# Nanobody variants against a bacterial YqcC-like protein

The target is a bacterial YqcC-like domain-containing protein.

Target sequence: MLTYLTRQQLIKLHDELVIAALWSATLPSESAMQSSAPFACDTMAFEQWLQFILIPKMHYLLDSAMPLPKAIAIAPMAEHVWAGKPEFCRIIKTITELDELLSETN

Starting nanobody, numbered sequentially along the chain: EVQLVESGGGLVQPGGSLRLSCAASGFSISSSGWIGWVRRAPGKGEELVAYLDLSVGLTWYADSVKGRFTISADISKNTAYLQMNSLRVEDTAVYYCARLVYDIETDGFKIYWGQGTLVTVSS

Backbone model:
């Protein structure tokens, strides 16, 4: 599968979150990091979930040659969170492309 | 067995410089995850100041320190550094080296902390 492309997309997402001033300087508590809710929506903002949960987990899985999550469907959540905010359209596109890379449509 | 040992804190006047060191053991700083600094000022919560993820070549700085602080690493010494220039009174804090890493066995995250090093900026 496209491990190189997936890694590049994660780096791009990191950079776009930083440029959009969405990369947080507030570290969630260890208990917040253990949320079982979808996207940890009960303990952190969506962009914090991307920053502290998704991106680090994905890099670990790629570095360890472990299976990546399938059908994670991050893009619908991004479209919901940033609805009506065209300044985030680039981030939403990057997330959509990540969903497509993680899909097992082949 | 992961250990993080900070050093380099101290008393400095505004405009001065300090370099913090974080000697890591029990893992390679080039492995997946980030290593960096979190600071806790008196009466304030924790602020993530800077981090480095060597496995993907990423660095990040909080806006409060951007342009003044530089994070770096020496892989041969398994040590990360935070060069702090143009120090201000509001930089006064205990600085903790921290590592965030995904743990596949628990499907969760671990945050490892050093003991902290005090930086006091006072005229």

The structures and the effects of each replacement are inferred by computation, not measured.

## Step 1: S32N, Y51R and L58R

Benchmarked against the starting design, the S32N/Y51R/L58R variant ranks far lower for predicted binding. In the starting binder, CDR1's S32 hydrogen-bonds to the backbone of target Y60. In CDR2, Y51 hydrogen-bonds to target H14 and lies against W23, while L58 covers target I11 and H14. Arginines may suit this partly nonpolar patch poorly, but the variant cannot be placed reliably enough to tell.

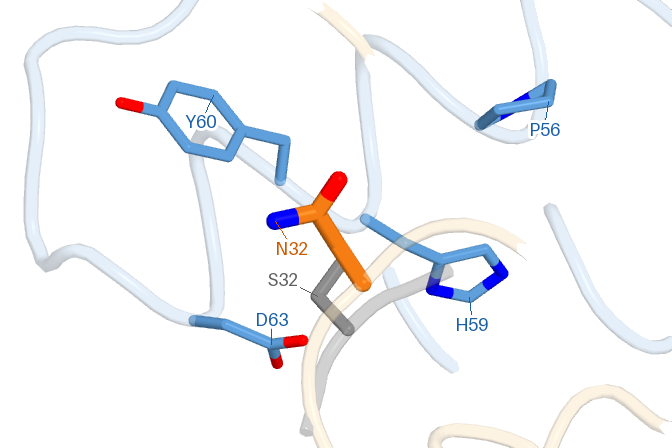
S32N near target H59, Y60 and D63, with the old side chain gray, the new one orange and target residues blue. These views use one predicted model apiece and draw its polar contacts as dashes; the discussion ignores those that don't recur across predictions.

## Step 2: S32M, Y102W and I111F

The S32M/Y102W/I111F variant is predicted to be a much weaker binder than the running best. In CDR3, Y102 rests on target K57 and Y60, while I111 only grazes target L27, P28 and E30. Every replacement adds bulk, so crowding is plausible, though the new contacts are uncertain.

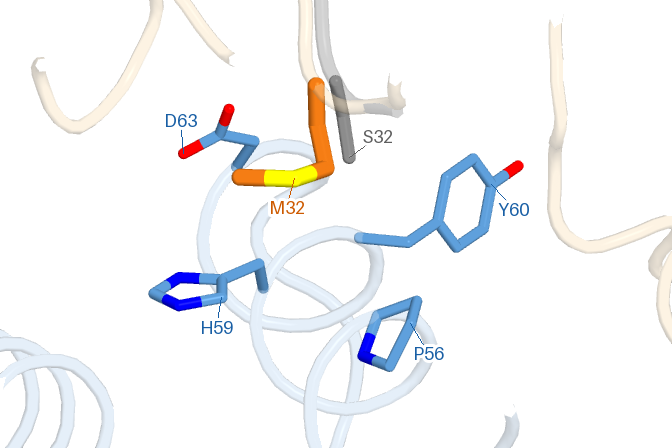
S32M near target P56, H59, Y60 and D63.

## Step 3: L58I and Y102R

Should L58I and Y102R be made, recognition of the target is expected to deteriorate sharply. L58I moves a branch point beside target I11 and H14, and Y102R puts a positive charge where a ring met target K57. No dependable binding mode emerges to separate their effects.

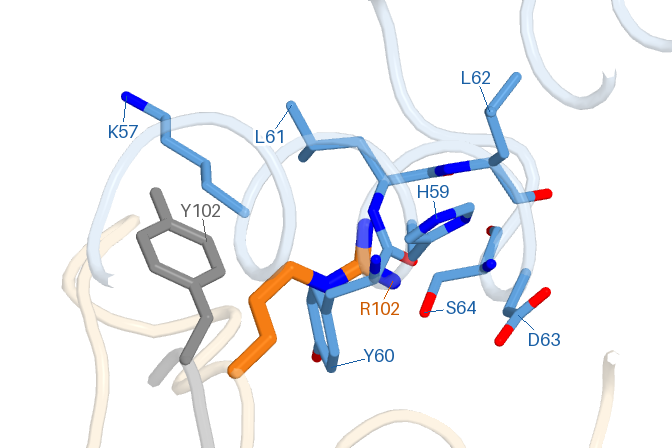
Y102R, laid onto the earlier pose, near target K57, Y60 and L61.

## Step 4: S32G and Y51F

Against the running best, S32G with Y51F ranks far lower for computed binding. Both remove a hydroxyl, giving up the side-chain hydrogen bonds to target H14 and the Y60 backbone. Either loss could matter, but the variant's placement is too uncertain to say.

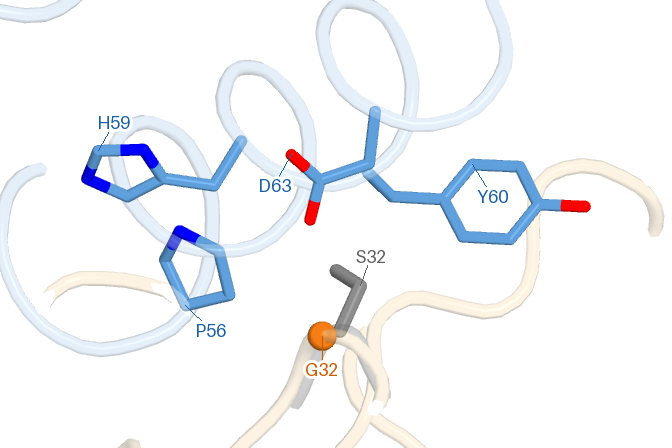
S32G, laid onto the earlier pose, near target Y60 and D63.

## Step 5: Y102R

Y102R alone gives a much weaker predicted binder than the running best, with no well-defined complex. It would therefore suffice to explain step 3. Arginine presumably loses the ring's fit against target K57 and Y60, and may also repel the lysine.

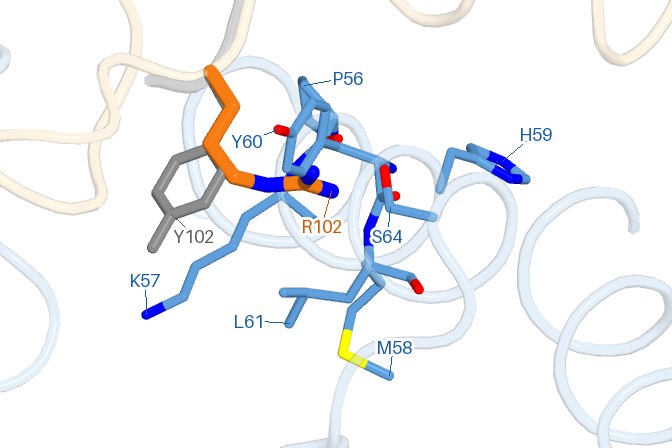
Y102R, superposed on the earlier pose, near target P56, K57 and Y60.

## Step 6: Y102E

With Y102E, modelled recognition deteriorates severely. Glutamate could in principle pair with target K57, yet no convincing arrangement appears. Since both charges fare badly, lost tyrosine packing is a likelier explanation than repulsion alone.

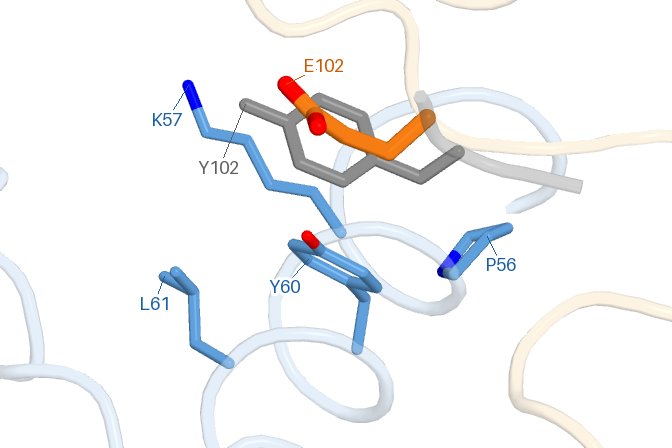
Y102E near target K57, Y60 and L61.

## Step 7: Y102S and G108F

Compared with the running best, Y102S with G108F ranks far lower for predicted binding. Serine keeps a hydroxyl but lacks the ring that covers target K57 and Y60. Binder G108 has no consistent contact to lose, and where its replacement would sit is unresolved.

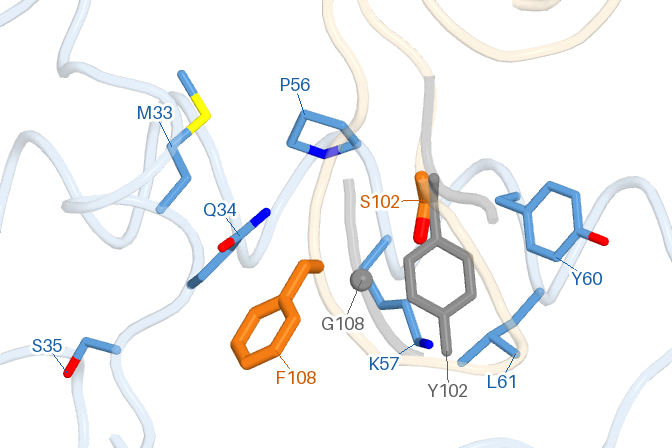
Y102S and G108F with target M33, Q34, K57 and Y60.

## Step 8: L58F and D107E

The L58F/D107E variant is a weaker predicted binder than the running best. CDR3's D107 forms a salt bridge with target K57, and glutamate's extra length may disturb it. Alternatively, phenylalanine may crowd target I11 and H14. The modelled complex is too uncertain to decide.

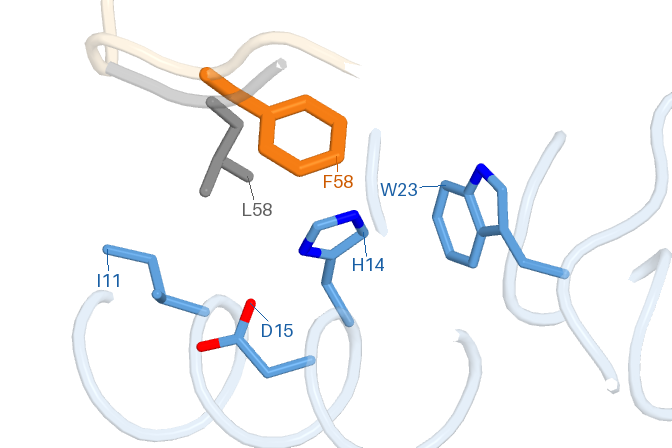
L58F near target I11, H14 and W23.

## Step 9: L58V and G108K

Should L58V and G108K be made, predicted recognition continues about unaltered. The shorter valine keeps target H14 but loses I11, while the lysine reaches target Q34. The changes may offset each other, or both may matter little. The starting design remains the running best.

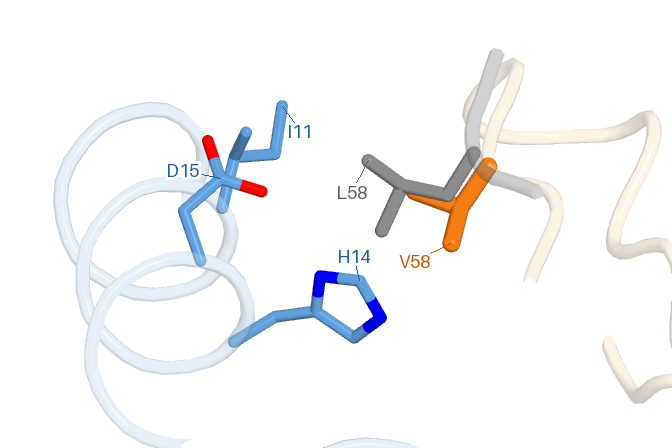
L58V near target I11, H14 and D15.

## Step 10: L100I, Y102I and I111V

Benchmarked against the running best, L100I/Y102I/I111V ranks far lower for computed binding. Binder L100 and I111 only brush the target beforehand, so suspicion falls on Y102I: a nonpolar side chain alone may not satisfy target K57 and Y60. With combined replacements and no reliable geometry, that remains an inference.

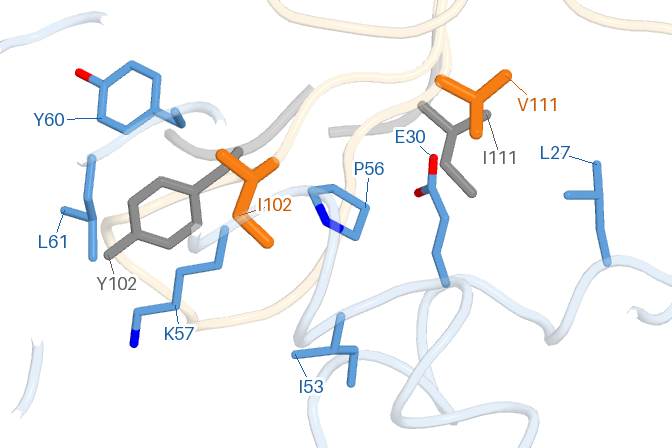
Y102I and I111V with target L27, E30, K57 and Y60.

## Step 11: I104P and G108R

The I104P/G108R variant is a stronger predicted binder and becomes the running best. Proline keeps isoleucine's contacts with target Y60 and M66, and may stiffen CDR3. Unlike glycine, arginine lies along target Q34 and hydrogen-bonds to its backbone. Binder W34 also gains contact with target F52. Neither replacement can be credited alone.

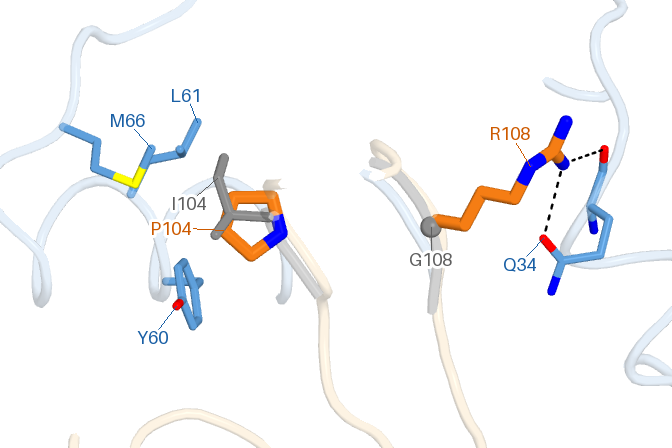
I104P and G108R with target Q34, Y60 and M66.

## Step 12: S55H, V56I and F109W

With S55H, V56I and F109W, recognition is expected to deteriorate. In CDR2, histidine retains serine's hydrogen bond to target D63, and isoleucine keeps target H59 while adding R7. Binder F109 sits against target M33, I53, P56 and K57; tryptophan gains a hydrogen bond to the I53 backbone but loses P56. The larger ring may fit less well, though the contacts do not clearly explain the decline.

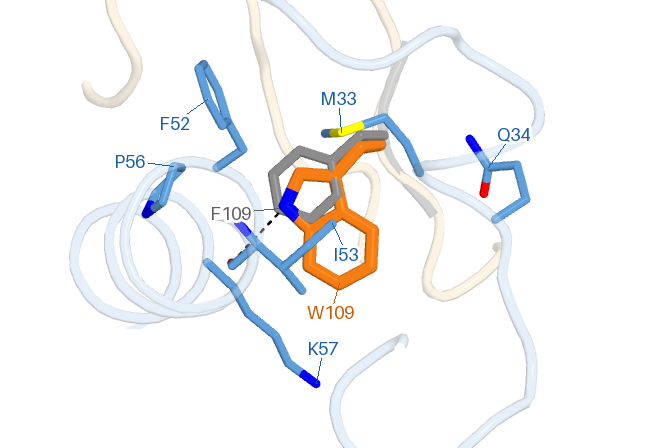
F109W near target M33, I53, P56 and K57.

## Step 13: S32W, S55H and L100W

Set against the running best, S32W/S55H/L100W ranks lower for predicted binding. The binder's small serines lie by target Y60 and D63, and its L100 now touches target M33. There may be too little room for rings, but their positions cannot be established.

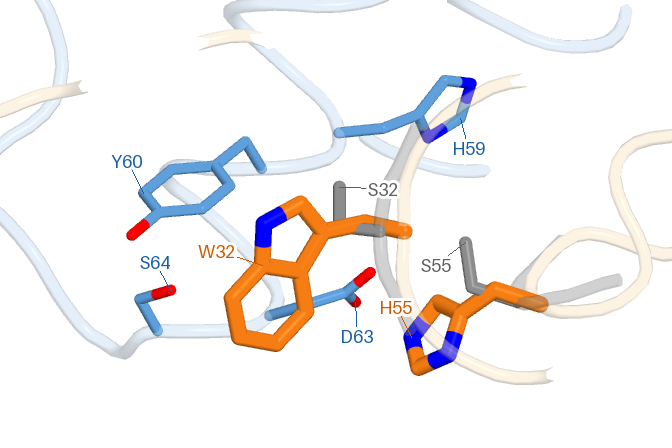
S32W and S55H near target H59, Y60 and D63.

## Step 14: V56I, F109I and K110Y

The V56I/F109I/K110Y variant is a stronger modelled binder and is carried forward. Binder I56 stays on target H59, and I109 keeps target M33, I53 and P56 while releasing K57. A compact, branched side chain may suit that nonpolar patch. Binder K110 only skims target E30, and tyrosine finds no lasting partner.

Elsewhere, binder Y51 gains a hydrogen bond to target W23, while binder S32, W34 and L100 lose packing against target D63, F52 and M33, respectively.

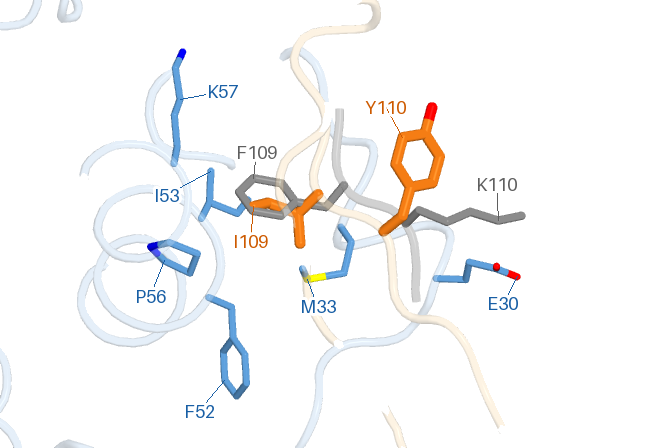
F109I and K110Y with target E30, M33, I53 and P56.

## Step 15: Y110K

Should Y110K be made, predicted recognition improves, making this the running best. Restoring lysine indicates that the previous gain comes from V56I, F109I or both. Neither residue at 110 holds a steady target contact, so the effect may be indirect, through charge or loop shape. Neighbouring binder I111 does gain contact with target M33.

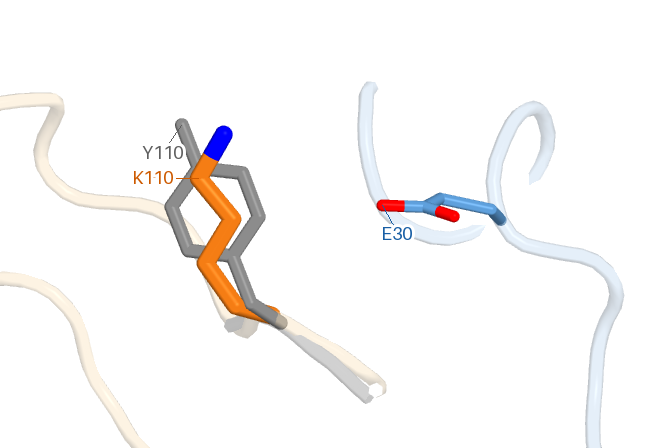
Y110K with target E30.

## Step 16: I109L

Benchmarked against the running best, I109L ranks far lower for predicted binding. Both isomers touch target M33, I53 and P56, so the contacts do not explain the drop. Isoleucine branches closer to the backbone, which may matter for the detailed fit or the conformation of CDR3.

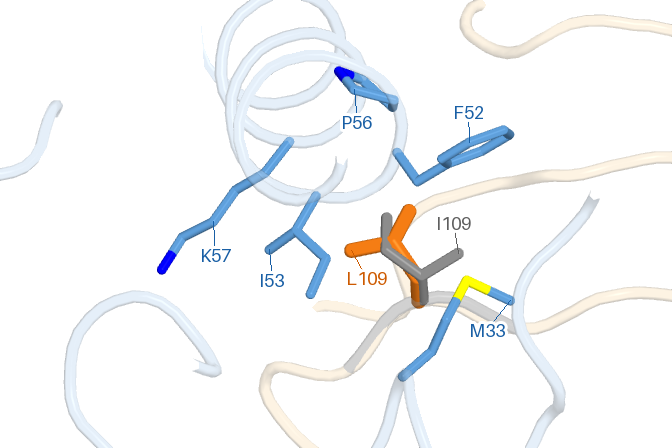
I109L near target M33, I53 and P56.

## Step 17: I109V

The I109V variant is about level with the running best in modelled binding. Valine keeps target M33 and I53 but loses P56. Binder W34 gains target L27, and binder L100 gains target F52 as binder L48 loses it. Valine shares isoleucine's β-branch, suggesting that branching matters more here than reach. I109 stays.

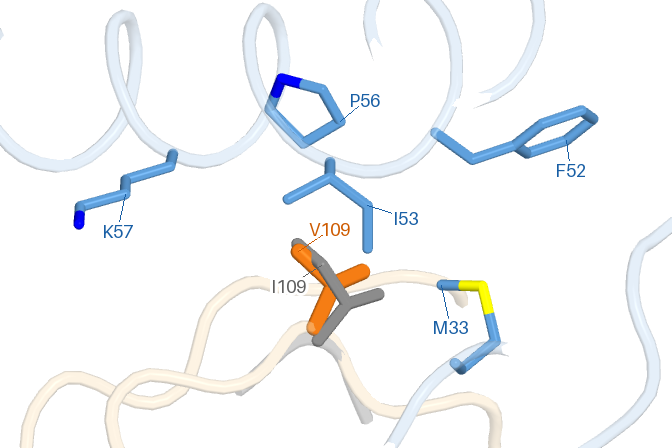
I109V near target M33, F52, I53 and P56.

## Step 18: R108Y

With R108Y, recognition is expected to continue essentially unchanged. Tyrosine lies against target Q34 as arginine does, so a positive charge seems unnecessary here. The running best keeps R108.

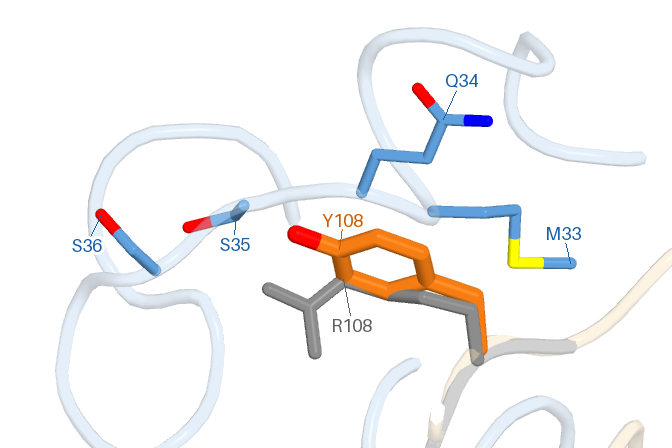
R108Y near target M33, Q34 and S35.

## Step 19: L100N and Y102F

Against the running best, L100N with Y102F ranks far lower for computed binding. Binder L100 touches target P56 at this stage, whereas the polar asparagine only grazes target M33 and F52. Binder I111 also loses target M33. Phenylalanine still meets target K57 and Y60, which points toward L100N, but the missing tyrosine hydroxyl cannot be ruled out.

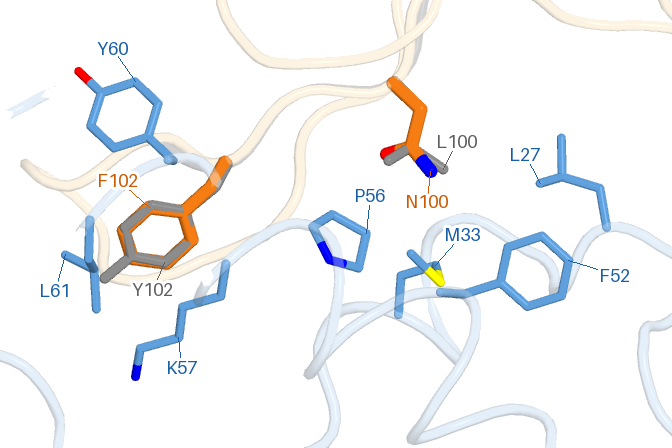
Y102F and L100N with target M33, F52, P56, K57 and Y60.

## The overall best design

The best design comes from step 15 and carries V56I, I104P, G108R and F109I. It ranks far above the start for predicted binding, and its interface is modelled with moderate confidence.

Final sequence: EVQLVESGGGLVQPGGSLRLSCAASGFSISSSGWIGWVRRAPGKGEELVAYLDLSIGLTWYADSVKGRFTISADISKNTAYLQMNSLRVEDTAVYYCARLVYDPETDRIKIYWGQGTLVTVSS

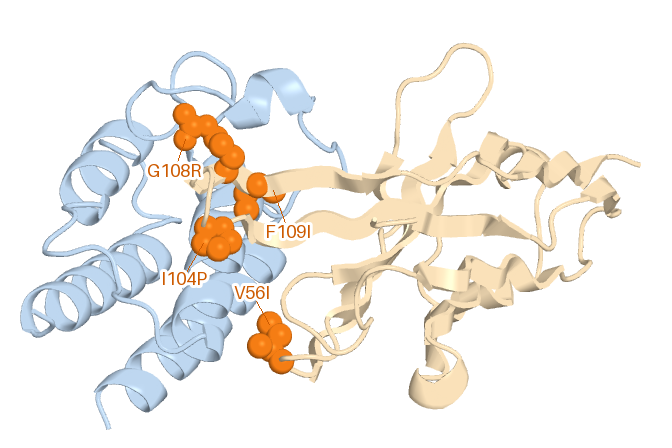
The whole final complex, with the target pale blue, the binder pale orange and side chains that differ from the start as orange spheres.

## What this target wants from a binder

The predictions favor a largely nonpolar CDR3 surface against target M33 and the helical stretch from I53 to Y60. They prefer tyrosine at binder position 102, against target K57 and Y60. Every variant replacing it falls sharply, although only arginine and glutamate are tested alone. At 109 they favor β-branched isoleucine or valine, against target M33 and I53.

Around this core, the favored binder has L100 on target P56, P104 on target Y60 and M66, and D107 paired with target K57. Arginine or tyrosine at 108 serves to reach target Q34. Beyond CDR3, binder S32 meets target Y60, while binder I56 and L58 cover target H59 and H14. The binder's aromatic Y51 and W60 engage target W23, and framework L48 and W113 hold target A25 and L27. Apart from 108, none of these supporting positions is tested singly.

The predictions argue most directly against charge at binder position 102, leucine at 109 and tyrosine in place of K110. More tentatively, because the evidence comes from combined replacements, they disfavor changing S32 or Y51, lengthening D107, or putting bulky or polar residues at 58 and 100.